Substitutions in an antibody Fv directed at a bacterial DUF6922 domain-containing protein

Target: MQLSNTAFWDVDMAKMDEDQHADFIIARVFQYGLMSDIKAVIKHYDAQTINQALKNYRGLNRQTVNFAKVLGYL

Starting Fv, numbered sequentially along each chain: VH: DVHLQESGPGLVKPSQSLSLTCYVTGYSITRSYQWTWIRQFPGNKLEWMGYISYDGSTNYNPSLKNRISITRDTSKNQFFLKLNSVTAEDTASYYCAAGDYNIPIALEYWGQGTTLTVSS VL: QIVLTQSPAIMSASPGEKVTLTCSASSTIRRDILYWYQQKPGSSPKLWIYSTSNLASGVPARFSGSGSGTSYSLTISSLEAEDGASYFCHQGGSYPYTFGGGTKLEIK

Modelled complex:
Amino acid sequence: MQLSNTAFWDVDMAKMDEDQHADFIIARVFQYGLMSDIKAVIKHYDAQTINQALKNYRGLNRQTVNFAKVLGYL
Amino acid sequence: DVHLQESGPGLVKPSQSLSLTCYVTGYSITRSYQWTWIRQFPGNKLEWMGYISYDGSTNYNPSLKNRISITRDTSKNQFFLKLNSVTAEDTASYYCAAGDYNIPIALEYWGQGTTLTVSS
Amino acid sequence: QIVLTQSPAIMSASPGEKVTLTCSASSTIRRDILYWYQQKPGSSPKLWIYSTSNLASGVPARFSGSGSGTSYSLTISSLEAEDGASYFCHQGGSYPYTFGGGTKLEIK
């Protein structure tokens, strides 16, 4: 999975693990990522994984919640 | 749940190094978060100094990057600040702090602070 | 780096008044990643508002945050005596992460 650094300005992306940090990656990309990053996450993770990540993310803004609801993840 | 407590010498002479310890309880410093040093000058101005992340990576304020070192001892659940070549301008209250990656850079947990004076 | 300006440095108001504290940025703050901290004398800062408009846990509903781009504010709809403190803005969108100089809110 190839992601821009747009949602990850404060972390070392080389140390991110797609499985171990899935919730973090999904929530950050949905809130702060480019549309291309969102598409990459949707392609890589199944809908249940995305739903769980977004339900557990503290501080998710209203625009992101509404976007995720339109897509059927919330 | 997360508790932080600073400890240090209180007084350091000019041109020497200051060294501070942050004792962390209730949460492992390798589990998550950015383990951060903040200082507050006389007159209340706050400065972000830098952090060591749960994975051991560091990020420093460029105004300090030639003098600052942030390290940790994971077996003791502690992280450290070293600031070299101090002057009177480094006199401040020093805080260790941490925040959840889910609220990027925000500092939800703070120690009580320790005052460090640079004087002859 | 982004400079955050809070003016005035000291503000006085009476209980029941509406108070607005401002934070101006020298350039656009990425994704409105702007935080507010409350600090009372002798205490460390407390996270008060995160991501421009979200109240931290335990913060009274009379507080609100707003803004975008380079202009942000913290509003207290009806001031209470316990709200006397210093308030600092803080940006987390662009390295290095900077604080405003603070506004001390004094209760008359």
């Amino acid at each position: 999975m190839q992601l821009s650094n747009t949602a990850f300005w404060d972390v070392d992306m080389a140390k991110m693990d797609e499985d171990q940090h899935a919730d973090f990656i999904i929530a950050r990309v949905f809130q702060y990522g480019l549309m291309s990053d969102i598409k990459a996450v949707i392609k890589h993770y199944d809908a249940q994984t995305i739903n769980q990540a977004l339900k557990n993310y503290r501080g998710l803004n209203r625009q992101t919640v509404n976007f995720a609801k339109v897509l059927g993840y919330l | 749940d997360v508790h932080l407590q600073e400890s240090g010498p209180g007084l350091v002479k000019p041109s020497q190094s200051l060294s501070l310890t942050c004792y962390v309880t209730g949460y492992s410093i390798t589990r998550s978060y950015q383990w951060t040093w903040i200082r507050q000058f006389p007159g209340n101005k706050l400065e972000w100094m830098g952090y060591i992340s749960y994975d051991g990576s560091t990020n420093y304020n460029p105004s300090l990057k030639n003098r600052i070192s942030i390290t940790r001892d994971t077996s003791k659940n502690q992280f450290f600040l070293k600031l070299n070549s101090v002057t009177a301008e480094d006199t401040a209250s020093y805080y260790c702090a941490a925040g959840d990656y889910n609220i990027p850079i925000a500092l939800e947990y703070w120690g009580q602070g320790t005052t460090l004076t640079v004087s002859s | 780096q982004i400079v955050l300006t809070q003016s005035p440095a000291i503000m006085s108001a009476s209980p029941g008044e509406k108070v607005t504290l401002t934070c101006s940025a020298s350039s656009t703050i990425r994704r409105d990643i702007l935080y507010w901290y409350q600090q009372k004398p002798g205490s460390s800062p407390k996270l008060w508002i995160y991501s421009t408009s979200n109240l931290a846990s335990g913060v009274p509903a009379r507080f609100s945050g707003s803004g975008s781009g380079t202009s942000y504010s913290l509003t207290i709809s009806s001031l209470e005596a316990e709200d006397g403190a210093s308030y600092f803005c803080h940006q987390g969108g662009s390295y290095p992460y900077t604080f405003g100089g603070g506004t001390k809110l004094e209760i008359k």

All structures and binding outcomes described here are computed predictions, not measurements.

1. The first trial applies VH p.Tyr51Arg/p.Ile105Leu and VL p.Tyr97Phe to the starting design, the initial template. VH Tyr51 hydrogen-bonds to the backbone of target Asp10, VH Ile105 packs against that residue, and VL Tyr97 rests on target Trp9. The combination is predicted to be damaging, and the template stays. No reliable binding pose emerges, so even the conservative substitutions cannot be assessed separately.

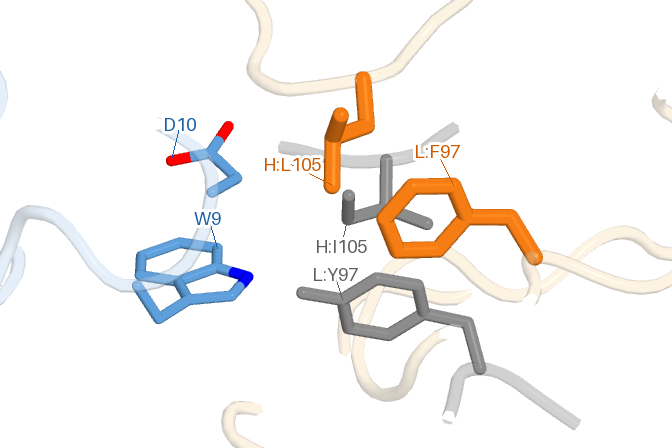
VH p.Ile105Leu and VL p.Tyr97Phe near target Trp9 and Asp10, with old side chains gray, new ones orange and target residues blue. The close-ups each come from a single predicted structure, whose polar contacts are dashed; the text counts only contacts that most of the models share.

2. VL p.Arg31Phe changes a CDR-L1 residue that packs on target Tyr32 and hydrogen-bonds to the backbone of target Gln31 and Tyr32. This substitution is predicted to be advantageous and enters the template. Phe31 gives up the hydrogen bonding but lies against both Trp9 and Tyr32 of the target. Between these aromatic neighbours, a nonpolar ring probably offers more than arginine's polar contacts did.

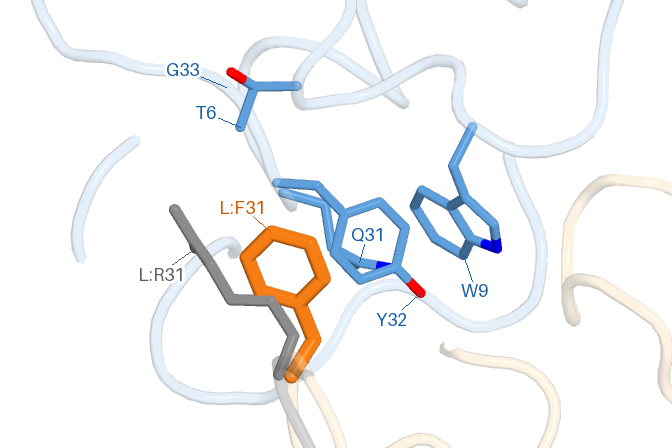
VL p.Arg31Phe with target Trp9, Gln31 and Tyr32.

3. Next come VH p.Asn102Val and VL p.Phe31Tyr/p.Tyr50Leu. VH Asn102 packs on target Tyr57 and Arg58 and hydrogen-bonds to the latter's backbone. VL Phe31 meets target Trp9 and Tyr32, while framework VL Tyr50 grazes target Gly59. The set is predicted to be severely damaging and is dropped. The model cannot place the Fv with confidence. Valine's lack of a polar side chain may contribute, but it is not tested alone.

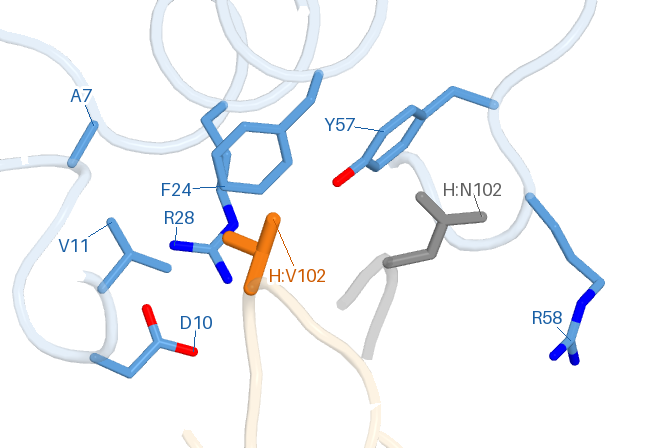
VH p.Asn102Val overlaid on the template pose, with target Arg28, Tyr57 and Arg58.

4. VL p.Arg30Tyr/p.Ile33Gln/p.Gly93Val alters both CDR-L1 and CDR-L3. Arg30 hydrogen-bonds to the backbone of target Thr6, Ile33 packs on target Trp9 and Tyr32, and Gly93 just reaches that tryptophan. The result is predicted to be strongly damaging, so the template is unchanged. No credible pose is found. One possible cause is the polar amide of Gln33, placed where a hydrocarbon side chain covered aromatic rings.

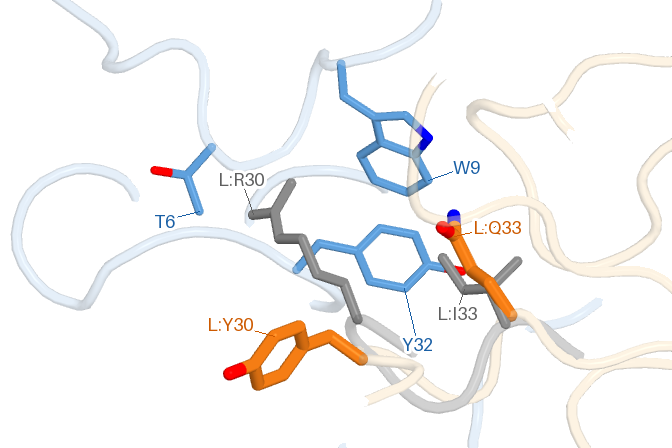
VL p.Arg30Tyr/p.Ile33Gln overlaid on the template pose, with target Thr6, Trp9 and Tyr32.

5. This trial joins VH p.Asp55Tyr/p.Asn102Gly to VL p.Ile33Ser. VH Asp55 lies against target Lys15, VH Asn102 engages target Tyr57 and Arg58, and VL Ile33 covers target Trp9 and Tyr32. Together the substitutions are predicted to be highly damaging, and none is kept. The binding geometry becomes uncertain. Glycine and serine are smaller than the residues they replace, so packing may be lost from both chains at once.

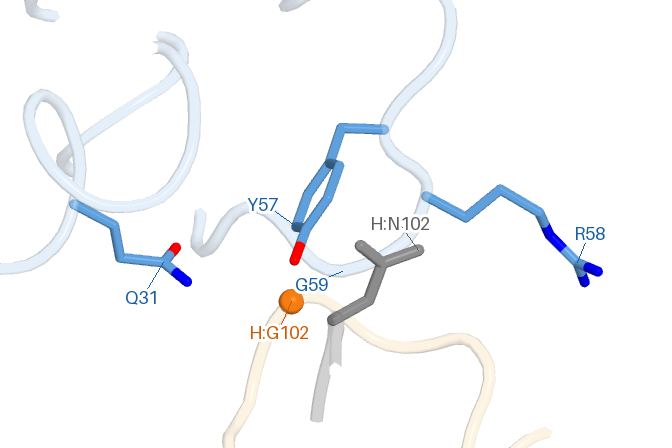
VH p.Asn102Gly with target Tyr57, Arg58 and Gly59.

6. VL p.Gly93Lys puts a long, charged side chain at a CDR-L3 position that only brushes target Trp9. On this template it is predicted to be severely damaging and is not adopted. There is no dependable pose, and the faint original contact does not explain so large an effect.

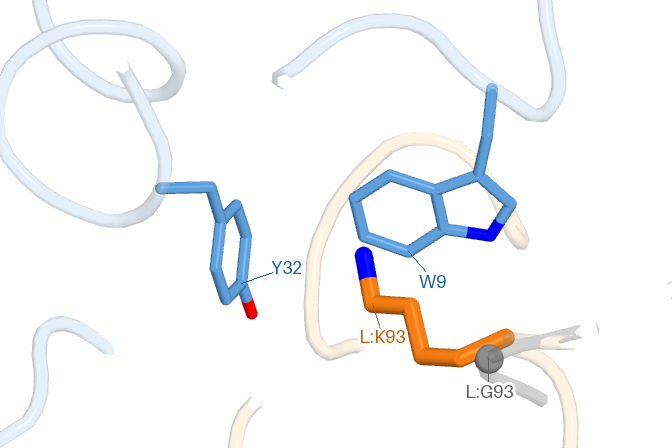
VL p.Gly93Lys overlaid on the template pose, with target Trp9 and Tyr32.

7. VH p.Gln34Asn/p.Asp55Ser/p.Tyr101Asn shortens a side chain in each VH CDR. Gln34 hydrogen-bonds to the side chain and backbone of target Asp10, and Asp55 touches target Lys15. Tyr101 packs on target Val11 and Phe24, while its backbone hydrogen-bonds to target Arg28. The trio is predicted to be advantageous and becomes part of the template. Asn34 keeps the bond to the Asp10 backbone, Ser55 still meets Lys15, and Asn101 holds the Arg28 bond without the ring's packing. The unchanged VH Ser57 gains a hydrogen bond to target Asp12. Smaller residues may let the loops settle differently, though no single substitution can be credited.

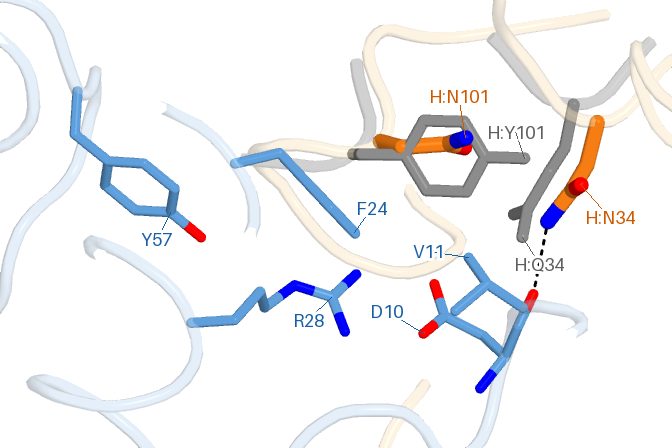
VH p.Gln34Asn/p.Tyr101Asn with target Asp10, Val11, Phe24 and Arg28.

8. VH p.Ser57Lys/p.Ile105Thr is paired with VL p.Gly92Phe. VH Ser57 hydrogen-bonds to target Asp12, VH Ile105 packs on target Asp10, and the backbone of VL Gly92 hydrogen-bonds to target Trp9. This variant is predicted to be very damaging and is set aside. It yields no trustworthy pose. A phenyl ring may not fit where the VL backbone approaches so closely, and Lys57, although opposite in charge to Asp12, would also lie near target Lys15.

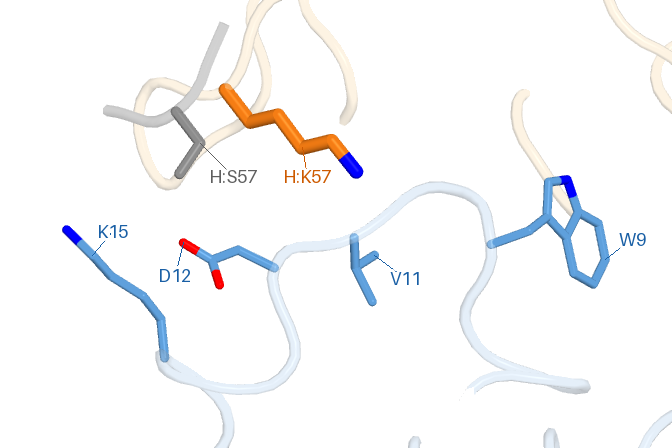
VH p.Ser57Lys with target Asp12 and Lys15.

9. In VL p.Ile33Glu/p.Tyr50Phe/p.Tyr97His, the outgoing Ile33 packs on target Trp9 and Tyr32, Tyr50 skims target Arg58 and Gly59, and Tyr97 leans on target Trp9. The substitutions are predicted to be severely damaging, leaving the template as it is. The Fv has no well-defined placement. Burying a carboxylate against aromatic rings is generally costly, which makes Glu33 a plausible but unconfirmed cause.

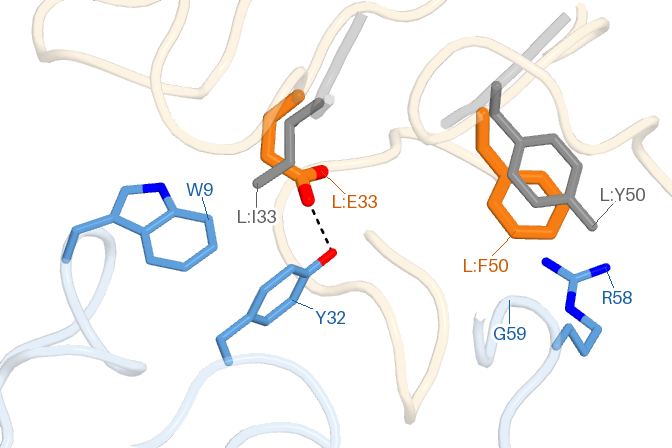
VL p.Ile33Glu/p.Tyr50Phe with target Trp9, Tyr32, Arg58 and Gly59.

10. VH p.Tyr51Leu/p.Tyr54Leu and VL p.Phe31Ser each remove a ring. VH Tyr51 hydrogen-bonds to the backbone of target Asp10, VH Tyr54 lightly touches target Lys15 and His21, and VL Phe31 packs on target Trp9 and Tyr32. The change is predicted to be strongly damaging and is discarded. Leu54 packs on His21, but Leu51 makes no consistent contact and Ser31 reaches only Tyr32. The Fv shifts, and VH Asn34 and Asn101 lose their bonds to target Asp10 and Arg28. The missing hydroxyl and rings probably helped hold the whole interface in register.

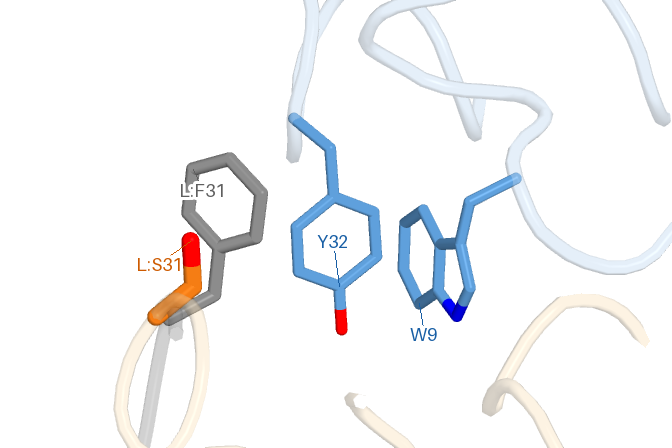
VL p.Phe31Ser with target Trp9 and Tyr32.

11. VH p.Asn34Leu/p.Asn101Tyr/p.Asn102Glu replaces a set of asparagines. Asn34 hydrogen-bonds to the backbone of target Asp10, the Asn101 backbone bonds to target Arg28, and Asn102 packs on target Tyr57. The variant is predicted to be highly damaging and goes no further. No convincing complex is obtained. Leucine's side chain cannot hydrogen-bond as Asn34 does, and Glu102 adds a charge. Either might matter more than Tyr101, which earlier templates accommodated.

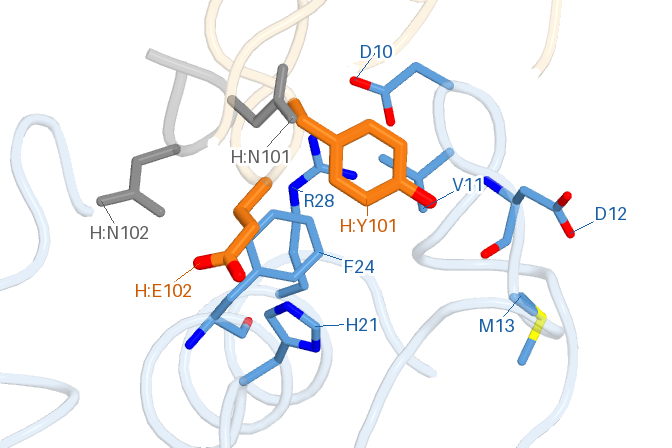
VH p.Asn101Tyr/p.Asn102Glu overlaid on the template pose, with target Val11, Phe24 and Arg28.

12. VL p.Phe31Lys exchanges the ring lying against target Trp9 and Tyr32 for a flexible, positively charged chain. By itself, it is predicted to be severely damaging, and Phe31 stays. The model finds no secure pose. Charge alone is an unlikely explanation, because the starting arginine supported a complex. Shape may matter: a phenyl ring or flat guanidinium group offers an aromatic neighbour a face that lysine lacks.

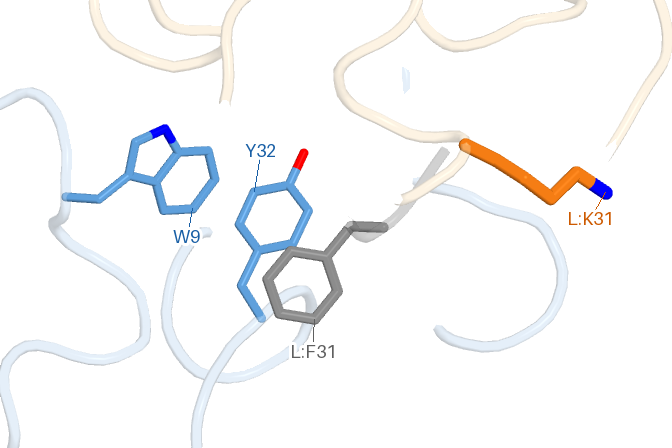
VL p.Phe31Lys overlaid on the template pose, with target Trp9 and Tyr32.

13. VL p.Gly93Lys is tried again, now on the template from trial 7, where the glycine still only grazes target Trp9. The substitution is predicted to be damaging, and the template stands. Lys93 packs on Trp9, but VL Phe31 loses touch with that residue and VL Arg30 loses its bond to the backbone of target Thr6. In this background, the new contact appears not to repay what CDR-L1 gives up.

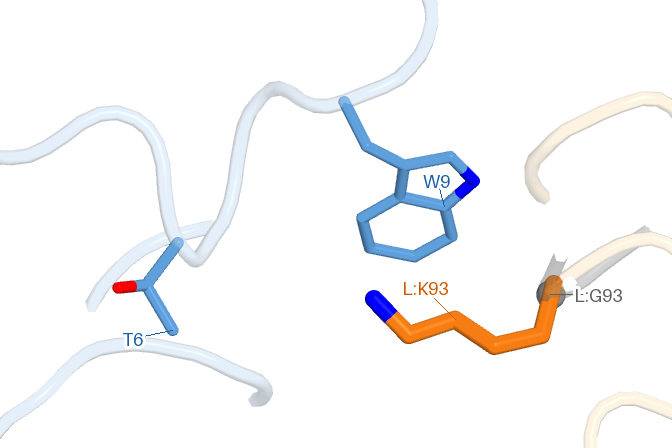
VL p.Gly93Lys with target Thr6 and Trp9.

14. VH p.Ser57Asn accompanies VL p.Arg30Phe/p.Gly92Ile. All the outgoing residues form hydrogen bonds: VH Ser57 to target Asp12, VL Arg30 to the backbone of target Thr6, and VL Gly92, through its own backbone, to target Trp9. The combination is predicted to be very damaging and is not carried forward. The pose is unresolved. Branched Ile92 could crowd the approach to Trp9, although the other substitutions may share responsibility.

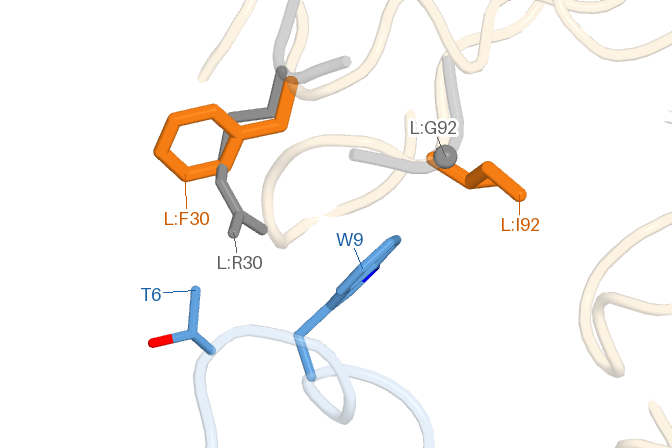
VL p.Arg30Phe/p.Gly92Ile overlaid on the template pose, with target Thr6 and Trp9.

15. VH p.Asn34Gln/p.Asn101Tyr restores two starting residues, alongside VL p.Gly92Ser. The outgoing residues hydrogen-bond to the target's Asp10 backbone, Arg28 and Trp9, respectively. This set is predicted to be strongly damaging, so the template is retained. Those bonds all survive, and Tyr101 regains packing on target Phe24, while VL Arg30 loses its bond to target Thr6. The contacts do little to explain the size of the decline. Undoing part of trial 7 or restricting the loop at VL position 92 could contribute.

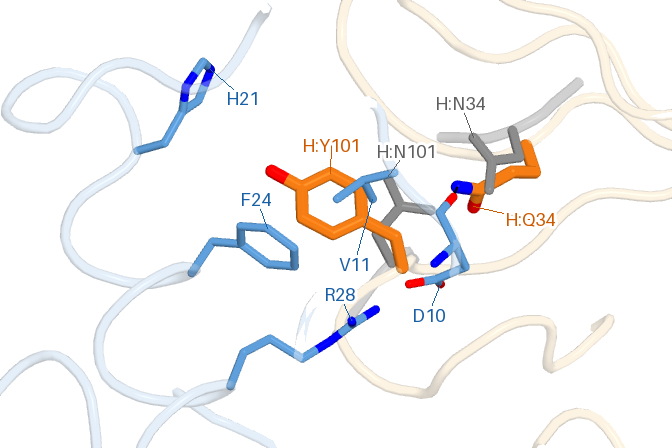
VH p.Asn34Gln/p.Asn101Tyr with target Asp10, Phe24 and Arg28.

16. VH p.Glu108Asp is combined with VL p.Ile33Leu/p.Gly93Lys. VH Glu108, in CDR-H3, forms a salt bridge with target Arg58, VL Ile33 packs on target Trp9 and Tyr32, and VL Gly93 lies at the edge of Trp9. The combination is predicted to be advantageous and becomes the template. Asp108 preserves the salt bridge, Leu33 covers the same rings, and Lys93 packs on Trp9. As in trial 13, VL Arg30 releases target Thr6 and VL Phe31 leaves Trp9. Since Lys93 alone was unfavorable, the gain probably depends on Asp108, Leu33 or both, perhaps through a subtly better fit that also accommodates the lysine.

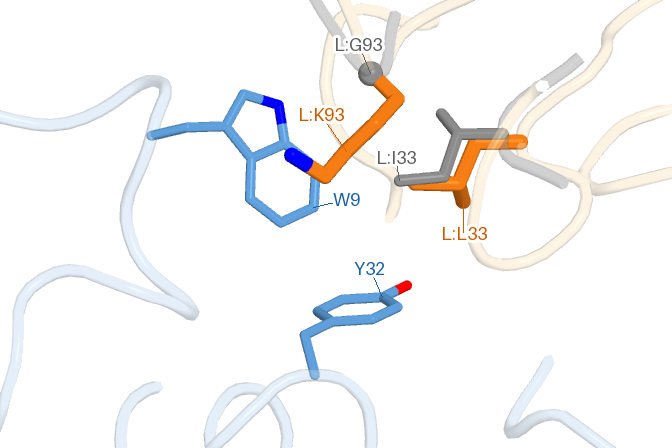
VL p.Ile33Leu/p.Gly93Lys with target Trp9 and Tyr32.

The best design overall comes from trial 16 and carries VH p.Gln34Asn/p.Asp55Ser/p.Tyr101Asn/p.Glu108Asp and VL p.Arg31Phe/p.Ile33Leu/p.Gly93Lys. It is predicted to be far better than the starting Fv, with moderate confidence in the modelled interface.

Final Fv: VH: DVHLQESGPGLVKPSQSLSLTCYVTGYSITRSYNWTWIRQFPGNKLEWMGYISYSGSTNYNPSLKNRISITRDTSKNQFFLKLNSVTAEDTASYYCAAGDNNIPIALDYWGQGTTLTVSS VL: QIVLTQSPAIMSASPGEKVTLTCSASSTIRFDLLYWYQQKPGSSPKLWIYSTSNLASGVPARFSGSGSGTSYSLTISSLEAEDGASYFCHQGKSYPYTFGGGTKLEIK

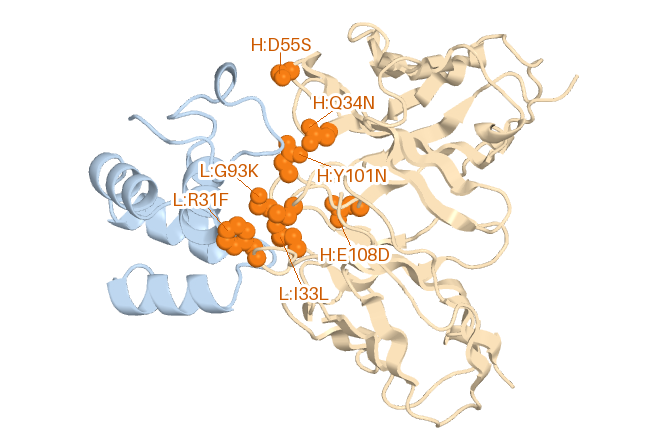
The final complex, with the target pale blue, the Fv pale orange and side chains that differ from the start shown as orange spheres.

The predictions favor a binder that surrounds target Trp9 and Tyr32 with nonpolar surface: phenylalanine at VL 31, leucine or isoleucine at VL 33, VL Tyr97 and VH Pro104. Glycine is favored at VL 92, where the backbone hydrogen-bonds to Trp9. Along target Asp10 to Lys15, the favored arrangement is largely polar: VH Asn34 and Tyr51 bond to the Asp10 backbone, VH Ser57 bonds to Asp12, and VH Ser55 meets Lys15, with VH Ile105 packing on Asp10. In CDR-H3, the Asn101 backbone holds target Arg28, Asn102 engages target Tyr57, and an acidic residue at 108 pairs with target Arg58, which VH Ile103 and VL Tyr50 also pack against.

The clearest substitution to avoid is lysine at VL 31, while lysine at VL 93 is favored only together with its trial 16 partners. Polar residues at VL 33, any side chain at VL 92, and replacements of VH Tyr51, Ser57, Asn102 or Ile105 also appear unfavorable, but that evidence comes only from combined substitutions.